Q: The target is a DUF1257 domain-containing protein from a marine sediment metagenome.

Target sequence: MSHYTSVKTKIYEDATLIEVLKEMGYEVSYETNMNNSWGGNRRVNFQIVIPNSDNIGFVRKAGERNFSMVVDWFGVKGVSRREFLPKVMREYSKRIVYRQARAMGYRVEQHVNKKDNSIRMVLRKR

Starting nanobody, numbered sequentially: QVQLQESGGGLVQAGGSLRLSCAASGRTSSTFAIGWFRQAPGKEREFVATIVLDAGITYYTDSVKGRFTISRDNAKNTVYLQMNSLKPDDTAVYYCAADVSSTASSDIEASMDYWGQGTQVTVSS

A: All structures and binding effects here are computed rather than measured, and may be mistaken.

Q: What happens with Asp54→Val, Ser101→Ile, Ala104→Ser and Ser111→Gly?

A: Asp54 forms a salt bridge with target Lys10, and Ser101's backbone hydrogen-bonds to target Arg65. Ala104 touches the target's Glu13, Ile96 and Arg99, while Ser111 grazes its Gln100. The modelled interface deteriorates sharply, leaving no reliable pose. Losing the salt bridge may contribute, but the edits cannot be separated.

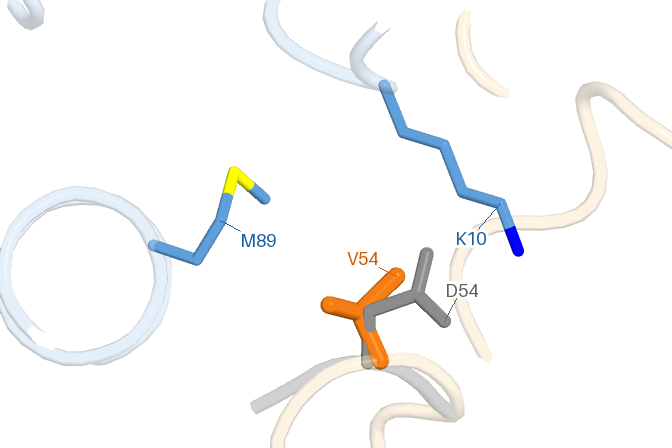
Asp54→Val overlaid near target Lys10 and Met89, with old side chains gray, new ones orange and target residues blue. Dashes in these pictures mark polar contacts in a single prediction; the text follows the consensus of the predictions, so the two can differ.

Q: And Tyr59→Arg alone?

A: Tyr59, in CDR2, rests against target Val97, Met121 and Leu123. With arginine, the modelled interface deteriorates greatly and the placement becomes uncertain. This greasy patch probably suits an aromatic ring far better than a charge.

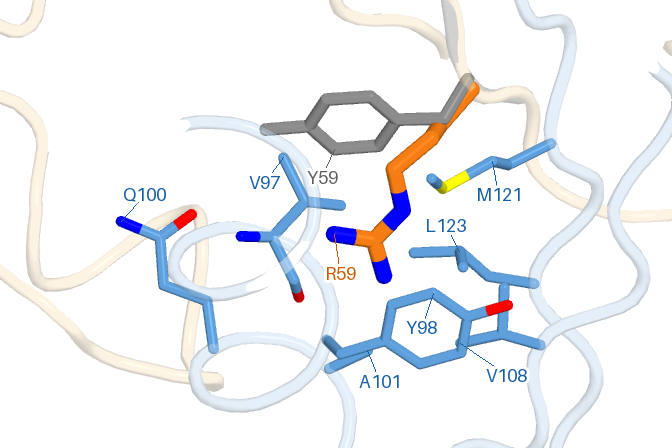
Tyr59→Arg overlaid near target Val97, Met121 and Leu123.

Q: What about Ser30→Thr, Thr58→Trp, Tyr59→Asn and Ser102→Asp?

A: Ser30 brushes target Lys10, Thr58 pairs its backbone with target Ile119 and Met121, and Tyr59 covers the greasy patch. Ser102 hydrogen-bonds to the target's Lys10 and Tyr92. A steep deterioration of the modelled interface follows, with no dependable pose. Small, polar asparagine plausibly covers the patch poorly, though any edit could contribute.

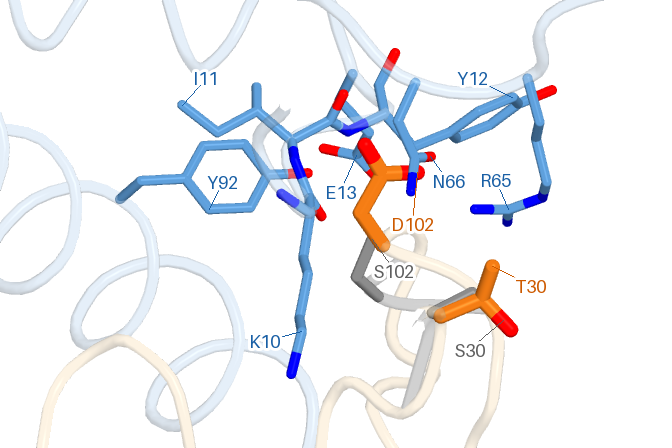
Ser102→Asp and Ser30→Thr overlaid near target Lys10, Tyr12 and Tyr92.

Q: How do Phe32→His, Asp54→Gly, Ile57→Phe and Ala104→Ser fare?

A: Phe32 leans on target Ser93 and Ile96, and Ile57 nestles among target Ser93, Lys94, Ile119 and Met121. Asp54 holds target Lys10, and Ala104 meets target Glu13, Ile96 and Arg99. The modelled interface deteriorates badly, and no convincing arrangement emerges. Disturbing both packing and a salt bridge may be too much.

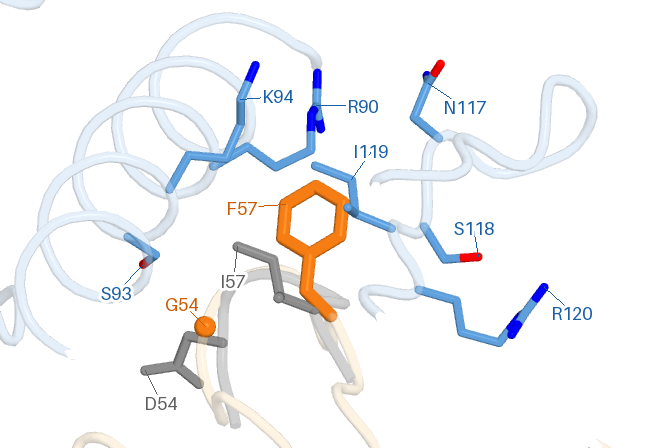
Ile57→Phe and Asp54→Gly overlaid near target Ser93, Lys94 and Ile119.

Q: What do Leu53→Phe and Ile57→Thr do?

A: Leu53 only skims target Lys10, whereas Ile57 sits between the target's helix and strand. This mutant's modelled interface deteriorates heavily, without a settled pose. Threonine may offer too little hydrophobic surface, although the added ring could also interfere.

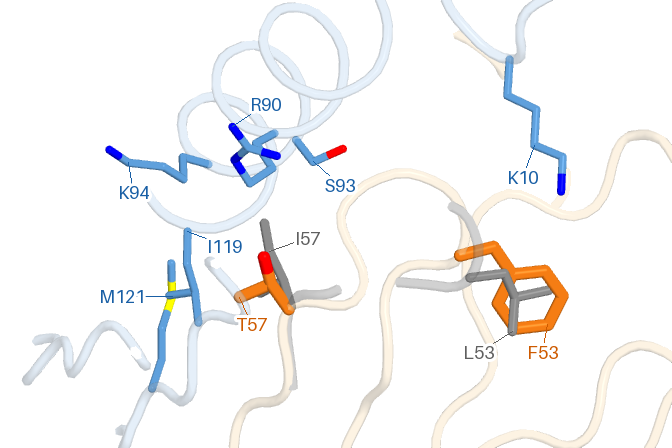
Ile57→Thr and Leu53→Phe overlaid near target Lys10, Lys94 and Ile119.

Q: And Phe32→Tyr with Ile57→Glu?

A: Phe32 contacts target Ser93 and Ile96, and Ile57's neighbours include target Ile119 and Met121. The modelled interface deteriorates severely, with no trustworthy placement. Burying a carboxylate against those nonpolar residues is a likely cost, even with target Lys94 nearby.

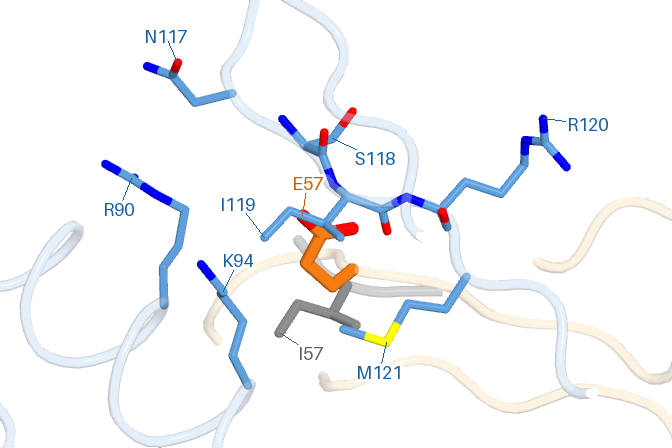
Ile57→Glu overlaid near target Lys94, Ile119 and Met121.

Q: What comes of Phe32→Pro, Leu53→Phe, Tyr59→Trp and Ala104→Leu?

A: Phe32 and Ala104 both touch target Ile96, Leu53 grazes target Lys10, and Tyr59 lies on the greasy patch. Together these edits make the modelled interface deteriorate sharply, and the pose is unresolved. Proline could distort CDR1, or the larger side chains could crowd the target.

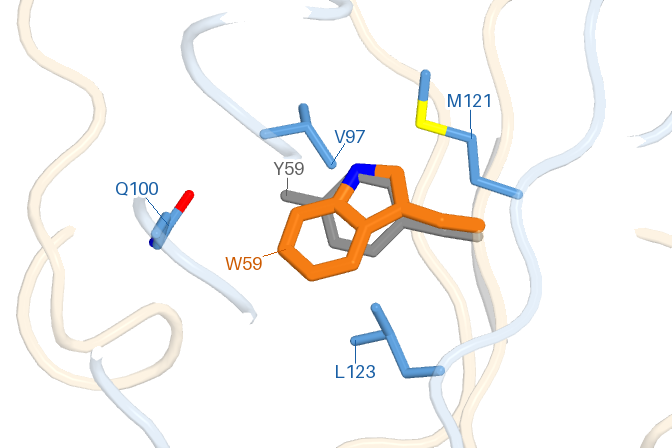
Tyr59→Trp near target Val97, Met121 and Leu123.

Q: What about Ser101→Ala and Thr103→Arg?

A: Both are in CDR3. Ser101's backbone bonds to target Arg65, while Thr103 touches target Tyr12 and Glu13 and bonds through its backbone to target Gln100. The modelled interface improves, and this mutant becomes the working design.

Ala101 lightly touches the target's Tyr12, Arg65 and Asn66. Arg103 lies against target Tyr12 and Glu13, though close to the like charge of target Arg65. Binder Ser102 gains a hydrogen bond to target Tyr12's backbone, and binder Lys65 a salt bridge with target Glu109. Arginine may suit its aromatic and acidic neighbours, but neither edit is tested alone.

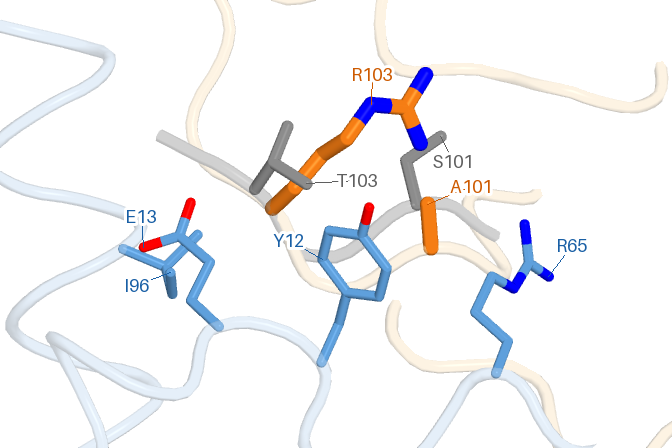
Thr103→Arg and Ser101→Ala near target Tyr12, Glu13 and Arg65.

Q: How about Phe32→Pro with Ile108→Glu?

A: Phe32 rests on target Ser93 and Ile96, and Ile108 on target Met104. Against the working design, the modelled interface deteriorates greatly, yielding no credible pose. Both edits give up bulky nonpolar contacts with the target's helix, which may explain it.

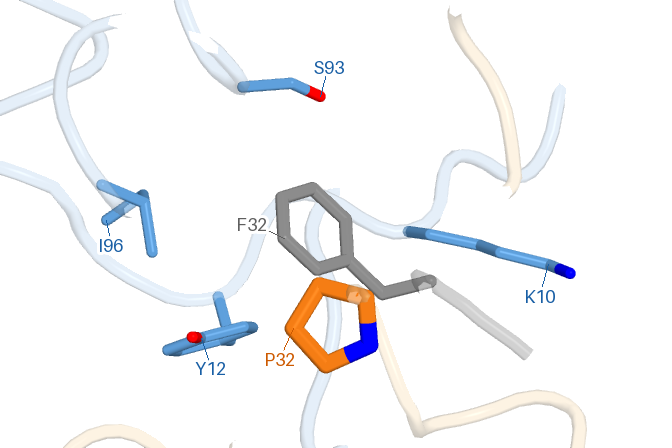
Phe32→Pro near target Lys10, Ser93 and Ile96.

Q: What happens with Thr31→Ile, Phe32→Tyr, Val52→Leu and Ala55→Val?

A: Thr31's backbone bonds to target Lys10, and Phe32 contacts target Ser93 and Ile96. Val52 grazes target Ser93 and Val97, and Ala55 grazes target Met89, Arg90 and Ser93. Here the modelled interface improves, so all four edits join the working design.

Ile31 keeps the backbone bond, and Tyr32 touches target Lys10 and hydrogen-bonds to target Ser93. Leu52 now presses on target Ser93, and Val55 on target Met89 and Arg90. Slightly larger side chains probably fill space along the helix, outweighing some lost contacts at binder Gly56 and Ile57. Tyrosine's acceptance here also points to Ile57→Glu as the earlier pair's problem.

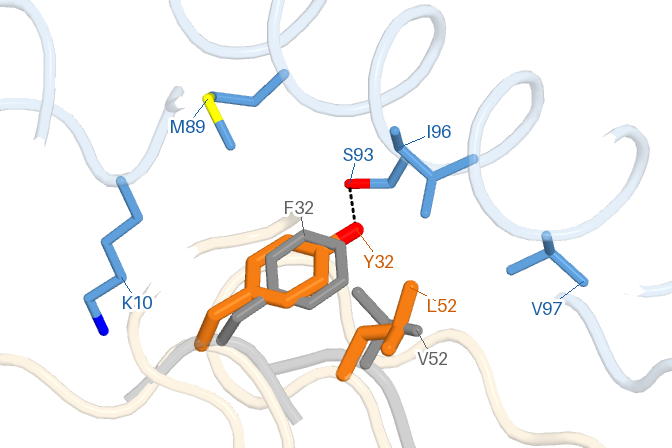
Phe32→Tyr and Val52→Leu near target Lys10, Ser93 and Val97.

Q: And Tyr59→Leu, Ala101→Pro, Ile108→Tyr and Asp113→Gln?

A: Tyr59 covers the greasy patch, Ala101 touches target Tyr12 and Arg65, and Ile108 meets target Gln100 and Met104. Asp113 forms a salt bridge with target Arg65. The modelled interface deteriorates drastically, with no clear placement. Losing the ring or the salt bridge, or stiffening CDR3 with proline, could each be responsible.

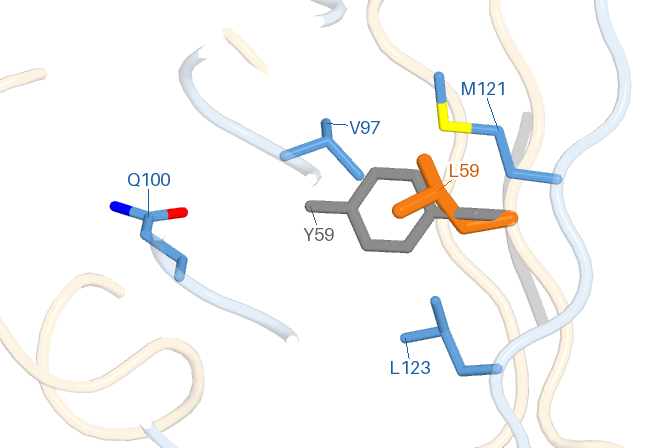
Tyr59→Leu near target Val97, Met121 and Leu123.

Q: What does Met112→Ile do?

A: Met112 has no lasting contact with the target. The modelled interface is essentially unchanged, and the working design keeps methionine. Isoleucine also stays clear of the target, probably explaining the indifference. Elsewhere, binder Ile57 regains target Ser93 and Lys94, binder Val100 meets target Arg65, and binder Arg103 is no longer close to that charge.

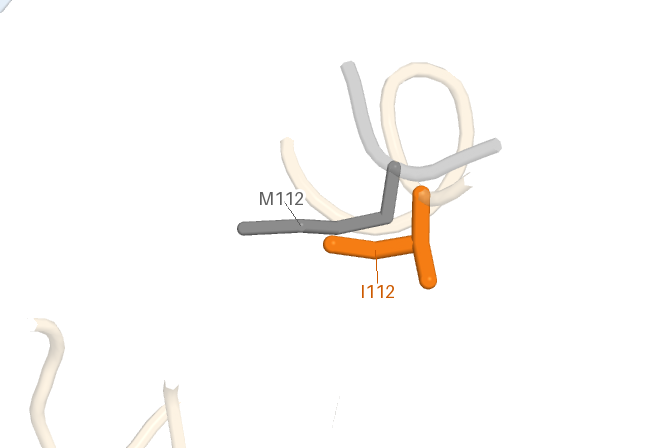
Met112→Ile, with no target residue near enough to draw.

Q: And Asp107→Leu?

A: Asp107 just brushes target Gln100 and Met104. The edit makes the modelled interface deteriorate sharply. Leucine does reach the target's Ala101, Met104, Tyr106 and Leu123, but binder Phe47 loses target Leu123, binder Ile31 loses its bond to target Lys10, and binder Asp54 stops packing there. The new hydrophobic contact seems to pull the nanobody away from established ones.

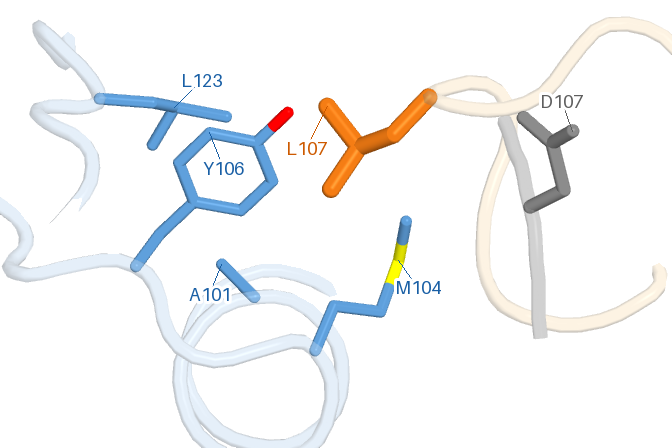
Asp107→Leu near target Ala101, Met104, Tyr106 and Leu123, with the old binder overlaid on the new pose.

Q: What about Ala110→Gly?

A: Ala110 makes no steady target contact. The modelled interface holds about level, so alanine stays. Glycine makes none either, and although binder Asp107 settles against target Met104, the missing methyl group appears to matter little.

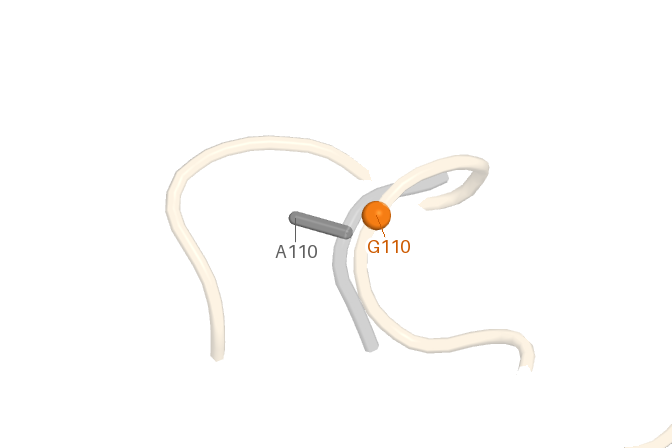
Ala110→Gly, with no target residue near enough to draw.

Q: How does Asp99→Gln fare?

A: Asp99, in CDR3, has no persistent target contact. The modelled interface improves, and the working design takes the edit. Glutamine does not engage the target either. The shifts at binder Ile57, Val100 and Arg103 match those with Met112→Ile, which brought no gain, so contacts do not explain this result. Removing the charge might help the loop settle.

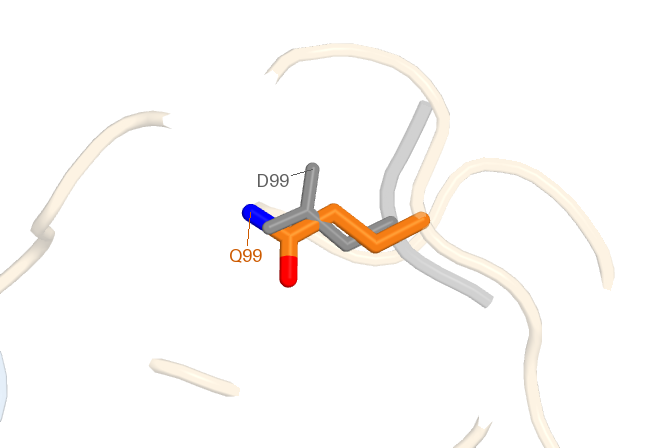
Asp99→Gln, with no target residue near enough to draw.

Q: Which design is best overall?

A: The latest working design, carrying Thr31→Ile, Phe32→Tyr, Val52→Leu, Ala55→Val, Asp99→Gln, Ser101→Ala and Thr103→Arg. Its modelled interface is confidently placed and greatly improved over the start.

Its sequence: QVQLQESGGGLVQAGGSLRLSCAASGRTSSIYAIGWFRQAPGKEREFVATILLDVGITYYTDSVKGRFTISRDNAKNTVYLQMNSLKPDDTAVYYCAAQVASRASSDIEASMDYWGQGTQVTVSS

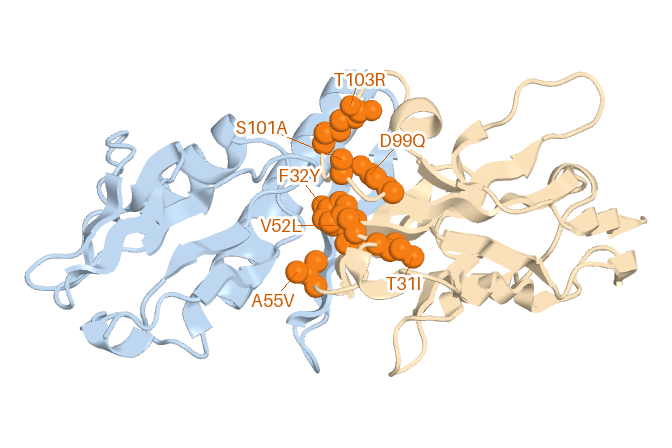
The final complex, target pale blue and binder pale orange, with changed side chains as orange spheres.

Q: What does this target want from a binder?

A: The predictions favor backbone pairing of binder Thr58, Tyr60 and Asp62 with the target strand at Ile119, Met121 and Leu123. Beside it, they favor binder Tyr59 on the greasy patch and aliphatic Ile57 between strand and helix. Every mutant replacing either deteriorates, though only Tyr59→Arg is isolated.

Along the target's helix, they favor moderate hydrophobic side chains at binder positions 52, 55 and 108, with an aromatic ring at 32. Around the target's Tyr12, they favor small binder Ala101 and Ser102 next to long Arg103, and away from the contact surface, neutral Gln99. Salt bridges join binder Asp54, Asp62, Lys65 and Asp113 to target Lys10, Arg124, Glu109 and Arg65, respectively.

They disfavor charge at binder position 59, probably also at 57 and 108, and possibly proline at 32 or 101. They also disfavor leucine at 107, where extra hydrophobic contact comes at the expense of contacts elsewhere.